User: The target is a bacterial thioredoxin: MMGTTMSSNKIVKVSDADFDQKVVKTQGLTIVDFWAEWCAPCRMIAPLLEELADEYSGKVTIAKLNVDENPRTAARYGIRSIPTLLLFKGGERVDQVIGAVPRNVIQSKIGAHLD

The starting design is a 72-residue minibinder: REEFEELIKSLTREDFKKNAKKYFDEFFDEFDDESFENTFELFEEGMKESEEVFQLFKKWMIKTFEFFFFNQ

A model of the two together, with the target as the first chain:
């Protein structure tokens, strides 16, 4: 689905209905951004995630999940604050970034999980 | 819940980090300190210069409490 979202074309929108298909059953490294409209820090890192999606195109998939619209997945992974980035590799959760952080922190986490 | 919201709303910019973390620790024994510190650091400079940024950060803390502890 390629709607008129505010995110870049490289950011994958995921939901409770398609999370397994788009994240769990997908090989490779996927970063899922848990966010909400009321979360000002989430908005501060959104441009950074768009830049990283372009930079790591073909190597890392960056996805976003709105916790207000998709509370089941947020509960499933024990999300207790946003922004939270969960890193999945081979369908398994392998790392996380909690809170709004600078680019180098996210890039370091990506580097640790790209072989 | 209502106590946390009123305590956060009463904070001034001058002592915000010290007092907000104290209230977080008091009300959220298991809240992720890393999330608070990381997010606070990004907002810190803006909060010193802008009342709007300060209020947005306060709103974020209140909504985080409501969403993650009340709906759990």
């Amino acid at each position: 689905m390629m709607g008129t979202t505010m995110s870049s074309n490289k950011i994958v929108k995921v939901s409770d209905a398609d999370f397994d298909q788009k994240v769990v059953k997908t090989q490779g490294l996927t970063i899922v951004d848990f966010w909400a409209e009321w979360c000002a820090p989430c908005r501060m890192i959104a441009p950074l995630l768009e830049e990283l999606a372009d930079e790591y195109s073909g190597k890392v998939t960056i996805a976003k999940l709105n916790v207000d619209e998709n509370p089941r997945t947020a509960a499933r992974y024990g999300i207790r604050s946003i922004p939270t980035l969960l890193l999945f590799k081979g369908g398994e959760r392998v790392d996380q970034v909690i809170g709004a952080v600078p680019r180098n922190v996210i890039q370091s986490k990506i580097g640790a999980h790209l072989d | 819940r209502e106590e946390f919201e009123e305590l956060i709303k009463s904070l001034t910019r001058e002592d915000f980090k010290k007092n907000a973390k104290k209230y977080f620790d008091e009300f959220f024994d298991e809240f992720d300190d890393e999330s608070f510190e990381n997010t606070f650091e990004l907002f810190e400079e803006g909060m010193k210069e802008s009342e709007e940024v300060f209020q947005l950060f306060k709103k974020w803390m209140i909504k985080t409490f409501e969403f993650f502890f009340f709906n759990q």

Where do they meet?

Advisor: Binder helix 3 lies against target P41, M44 and the stretch from I98 to V101. Helix 4 covers target W38, C39, P41 and the loop from I79 to I82. Binder N38, T39 and W60 hydrogen-bond to the target backbone at I98, A100 and I82, respectively. All structures and binding changes here are computed, and none has been checked by experiment.

User: What does L to I at binder position 42 do?

Advisor: It is predicted to leave binding about the same. On helix 3, leucine touches target A100 and V101, while the equally hydrophobic isoleucine touches only A100, a difference that seems to matter little. The starting design remains the template, the best design so far, on which each mutant is built.

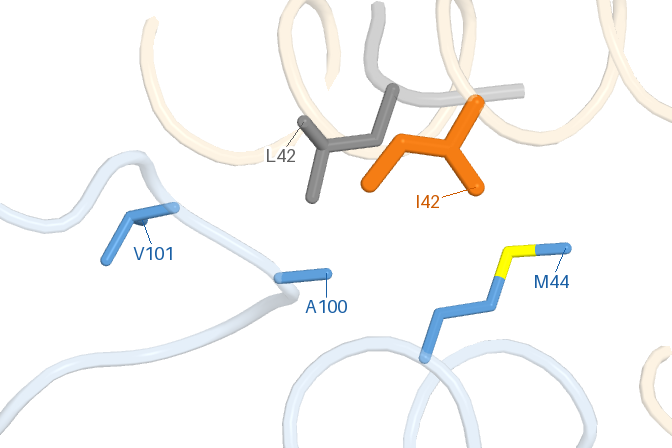
L to I at position 42, with the old side chain gray, the new one orange, and target M44, A100 and V101 blue. The close-ups each come from a single predicted structure, whose polar contacts are dashed; the text follows the consensus of the predictions, so the two can differ.

User: What about S to N at position 35, L to F at 42, M to I at 47 and T to Q at 64?

Advisor: This mutant is predicted to improve binding and becomes the template. Binder F42 extends leucine's contacts to target I45 and P102, a nonpolar surface suited to a broad ring. Binder N35 keeps serine's hydrogen bond to target S81, adds one to the P83 backbone, and meets I98 and G99. Where threonine only grazes target W38, binder Q64 rests against W38 and S81 and hydrogen-bonds to the I82 backbone. Position 47 makes no lasting contact either way. No single mutation can take the credit.

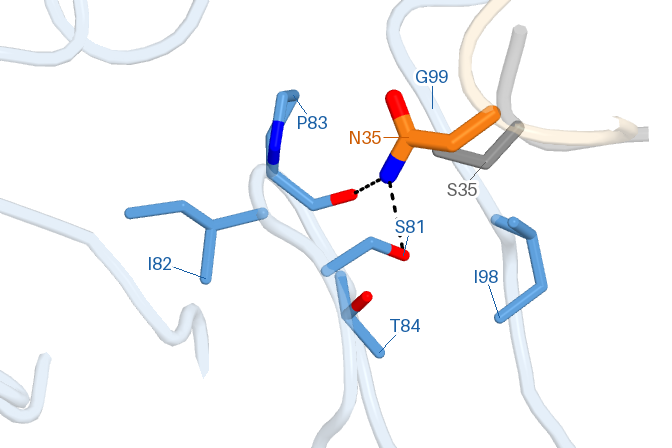
S to N at position 35, near target S81, P83, I98 and G99.

User: And L to A at position 56?

Advisor: Predicted binding is essentially unchanged, so the template stays. Leucine on helix 4 leans on target A40, which alanine hardly reaches, suggesting that this contact contributes little.

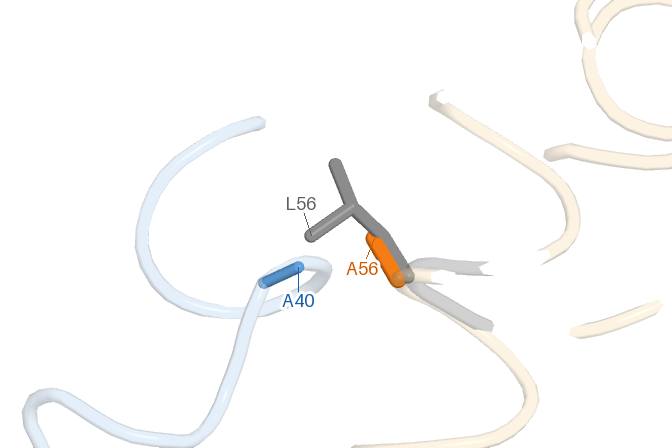
L to A at position 56, beside target A40.

User: What happens with F to L at position 43?

Advisor: Binding is predicted to hold steady. Phenylalanine on helix 3 contacts target P41, M44 and A100, and the smaller leucine retains only M44, apparently at little cost. The template keeps F43.

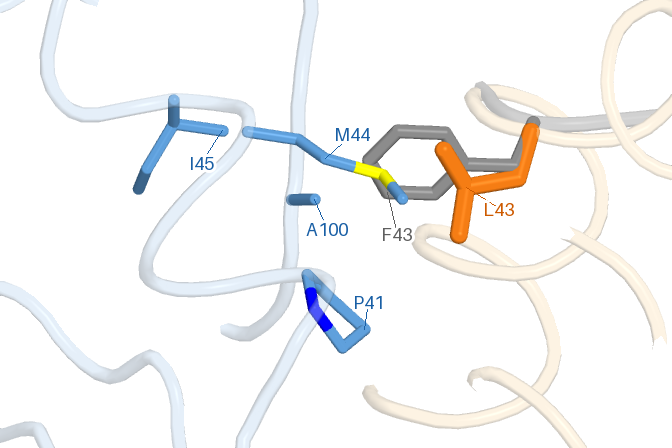
F to L at position 43, with target P41, M44, I45 and A100.

User: How about E to L at position 34 with F to N at 42?

Advisor: The pair is predicted to impair binding and is dropped. Binder N42 touches target M44 and hydrogen-bonds to the A100 backbone, but gives up the ring's contacts with I45, V101 and P102. Position 34 trades target I98 for S81, and the binder shifts on the target. A small polar residue probably suits this hydrophobic patch poorly, though the two mutations are not separated.

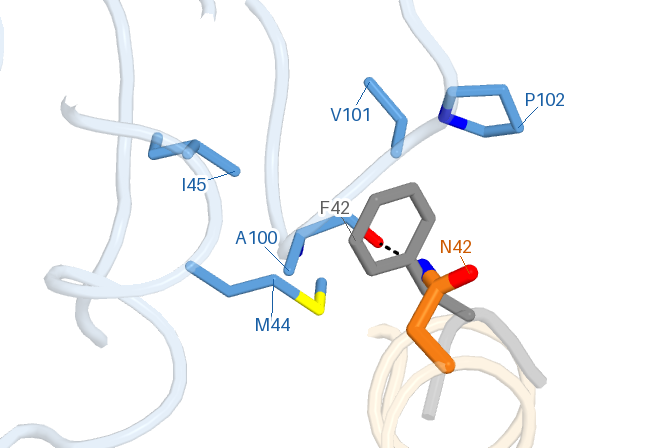
F to N at position 42, among target M44, I45, A100, V101 and P102.

User: What of N to L at position 35 with F to L at 69?

Advisor: Together they are predicted to boost binding, and both enter the template. Binder L35 loses asparagine's hydrogen bonds but still lies against target S81 and I98, so those bonds appear dispensable. Neither residue at 69 steadily touches the target. Elsewhere, binder F42 reaches target L48, and binder Q64 gains a hydrogen bond to the target R80 backbone, so the benefit may be partly indirect.

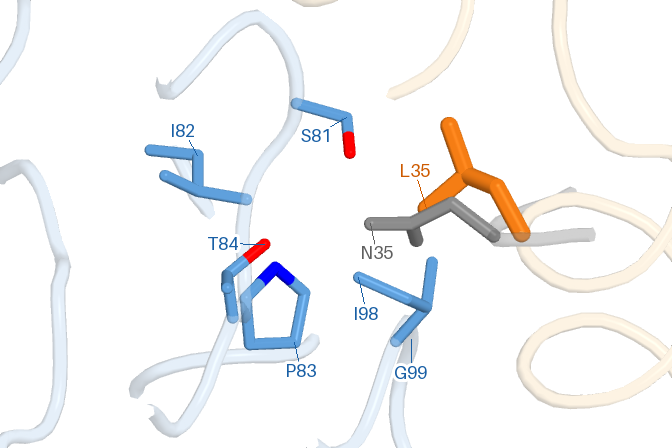
N to L at position 35, near target S81, P83, I98 and G99.

User: And F to V at position 43 with Q to Y at 64?

Advisor: This combination is predicted to diminish binding sharply, so the template stands. Binder Y64 still touches target S81 but loses glutamine's hydrogen bonds to the R80 and I82 backbone. Binder V43 keeps target M44 and loses P41. A rigid ring plausibly cannot replace a flexible amide along that loop, although valine may share the blame.

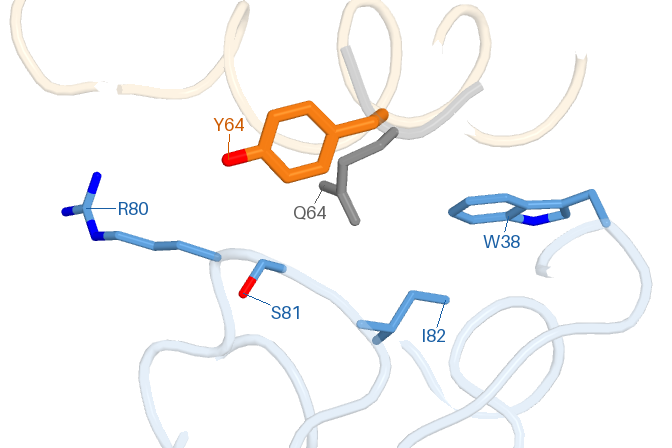
Q to Y at position 64, with target W38, R80, S81 and I82.

User: What do D to E at position 29 and F to K at 70 do?

Advisor: They are predicted to improve binding and are carried forward. Neither position, 29 in a loop or 70 on helix 4, has a persistent target contact before or after. Binder N71 newly touches target R80, but the contacts do not clearly explain the gain.

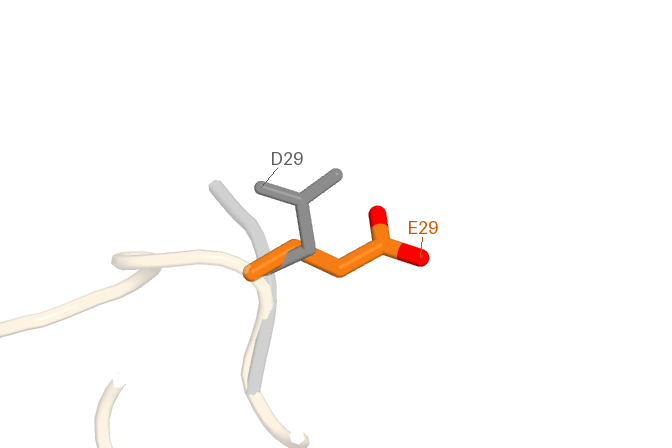
D to E at position 29, with no target residue close enough to draw.

User: How about D to F at position 32, T to M at 39, K to W at 63 and N to D at 71?

Advisor: The set is predicted to impair binding and is not kept. Binder M39 touches more target residues, including P83 and G99, but lacks threonine's hydrogen bond to the A100 backbone. Binder F32 meets target R80 as position 71 loosens from it, and binder W63 rests on target W38 just as lysine does. Binder W60 also loses target W38 and C39. The missing hydrogen bond is one possible cause among several.

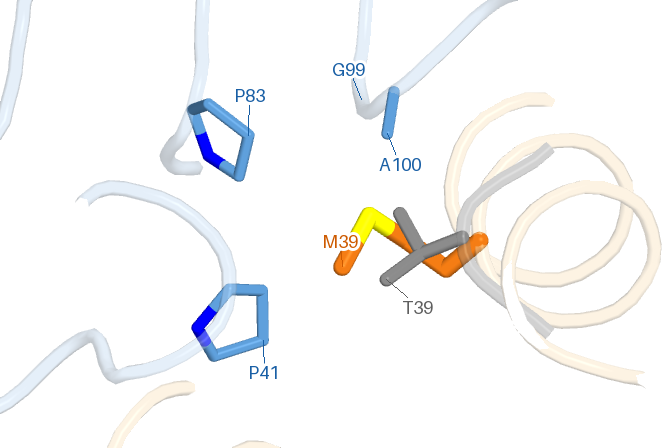
T to M at position 39, with target P41, P83, G99 and A100.

User: And Q to G at position 64 with F to K at 68?

Advisor: These mutations are predicted to diminish binding, leaving the template as it is. Glycine removes the side chain that hydrogen-bonds to the backbone of target R80 and I82. At 68, a ring lying against target R80 gives way to a positive charge near that positive arginine. Both lost bonds and repulsion could contribute.

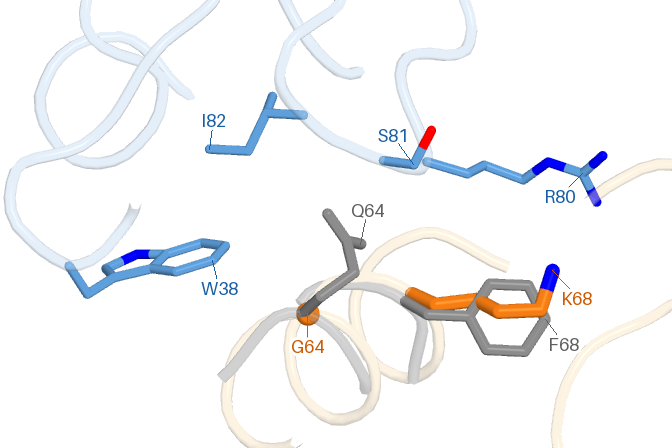
Q to G at position 64 and F to K at 68, near target W38, R80, S81 and I82.

User: What about L to P at position 35 with T to W at 39?

Advisor: This mutant is predicted to impair binding severely and is set aside. Binder P35 keeps target I98 but loses S81, while binder W39 loses target P41 and the hydrogen bond to A100. Nearby, binder N38 loses its bond to target I98. Proline may distort helix 3, and tryptophan may be too bulky for threonine's place.

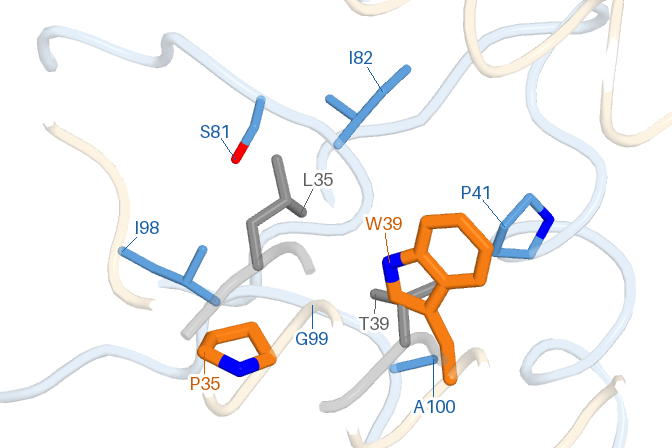
L to P at position 35 and T to W at 39, with target P41, S81, I98 and A100.

User: What does L to A at position 35 do alone?

Advisor: It is predicted to diminish binding, so L35 stays. Alanine only brushes target S81, I98 and G99, whereas leucine sits against S81 and I98. Since alanine suits helices well, the likely cause is lost side-chain packing.

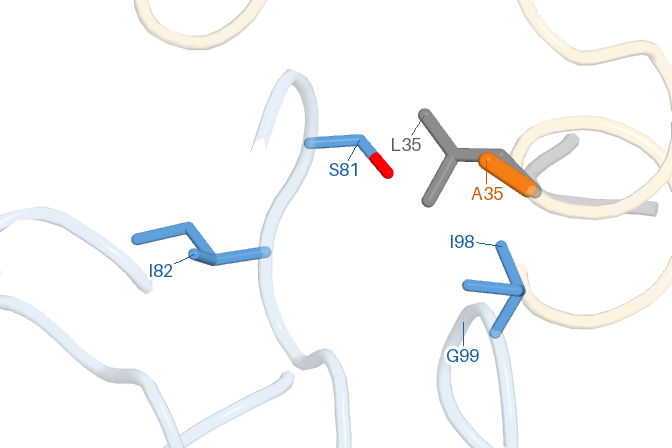
L to A at position 35, near target S81, I82, I98 and G99.

User: And F to L at position 43 on the current template?

Advisor: Here it is predicted to boost binding, and it joins the template. Leucine keeps both of phenylalanine's partners, target P41 and M44, and binder Q64 picks up target W38. On the earlier template, the same mutation loses P41 and is neutral, so its value seems to depend on the surrounding design.

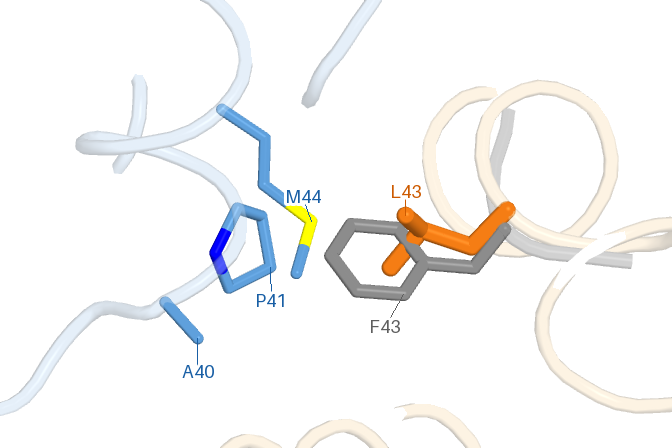
F to L at position 43, with target A40, P41 and M44.

User: What happens with D to G at position 32 and F to L at 42?

Advisor: They are predicted to diminish binding greatly, and neither is retained. Binder L42 holds target A100, V101 and P102 but no longer spans to M44, I45 and L48. Position 32, in a loop, loses only a faint contact with target I98. Reduced hydrophobic coverage is a plausible cause, though glycine may also loosen the loop.

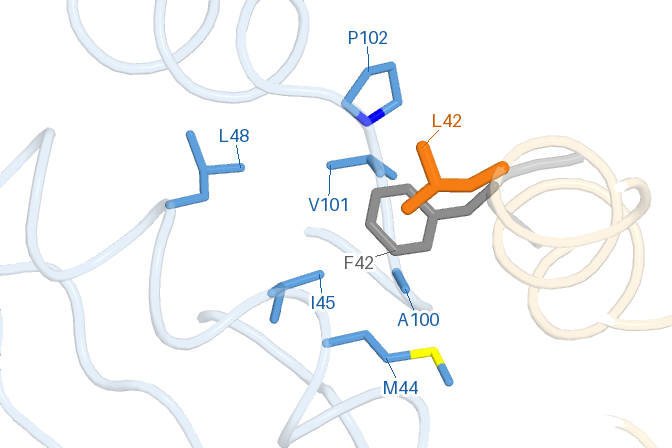
F to L at position 42, among target M44, I45, L48, A100, V101 and P102.

User: How about N to L at position 38 with F to W at 68?

Advisor: The pair is predicted to impair binding strongly, so the template is unchanged. Leucine's side chain cannot make asparagine's hydrogen bond to the target I98 backbone, and it scarcely meets V101. Binder W68 preserves the contact with target R80. That points toward position 38 without isolating it.

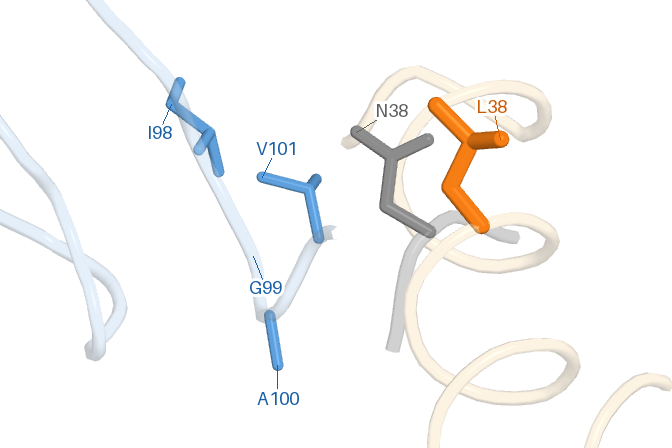
N to L at position 38, beside target I98, G99, A100 and V101.

User: And L to Y at position 43?

Advisor: Tyrosine is predicted to diminish binding substantially and is not adopted. It touches target P41 and M44 just as leucine does, so the contacts do not explain the drop. Because phenylalanine is tolerated here, the added hydroxyl may sit badly against this nonpolar surface.

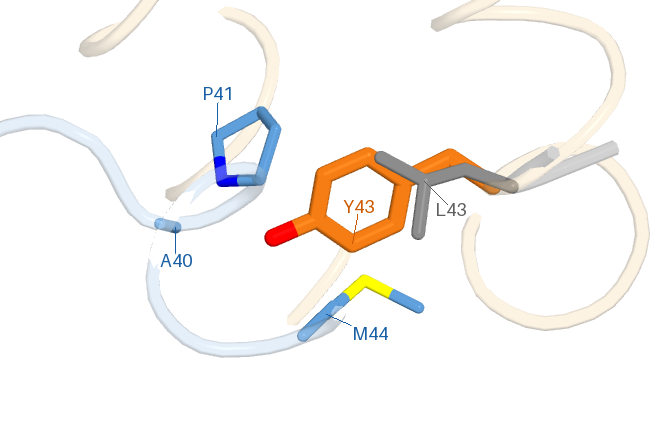
L to Y at position 43, with target A40, P41 and M44.

User: Which design comes out best overall?

Advisor: The best is the current template: REEFEELIKSLTREDFKKNAKKYFDEFFEEFDDELFENTFEFLEEGIKESEEVFQLFKKWMIKQFEFFLKNQ

It carries D to E at position 29, S to L at 35, L to F at 42, F to L at 43, M to I at 47, T to Q at 64, F to L at 69 and F to K at 70. Together these are predicted to improve binding greatly over the start, and the interface is modelled with confidence.

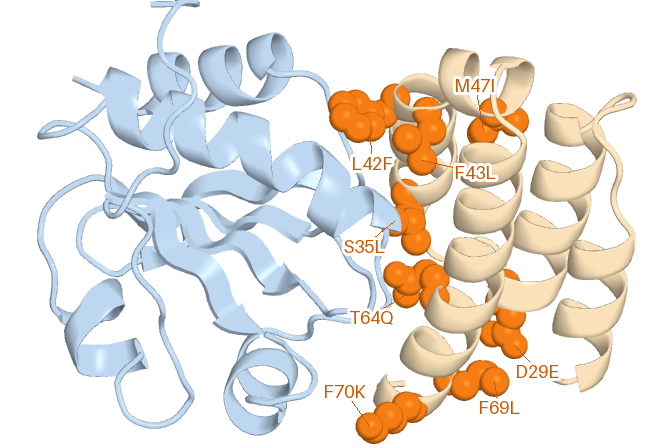
The final complex, with the target pale blue, the binder pale orange and side chains that differ from the start as orange spheres.

User: What does this target want from a binder?

Advisor: The predictions favor hydrophobic packing around hydrogen bonds to the target's backbone. On binder helix 3, that means F42 spanning target M44, I45, L48 and A100 to P102, with leucines at 35 and 43. Compact polar side chains, binder N38 and T39, bond to target I98 and A100. On helix 4, Q64 bonds to target R80 and I82, and an aromatic residue at 68 lies against R80. Binder W60, K63 and F67 also line the interface, though no mutant tests them.

The predictions most directly disfavor alanine at 35 and tyrosine at 43. With less certainty, because the mutations come in groups, they also argue against proline at 35, a smaller or polar residue at 42, a positive charge at 68, and giving up the hydrogen bonds at 38, 39 or 64.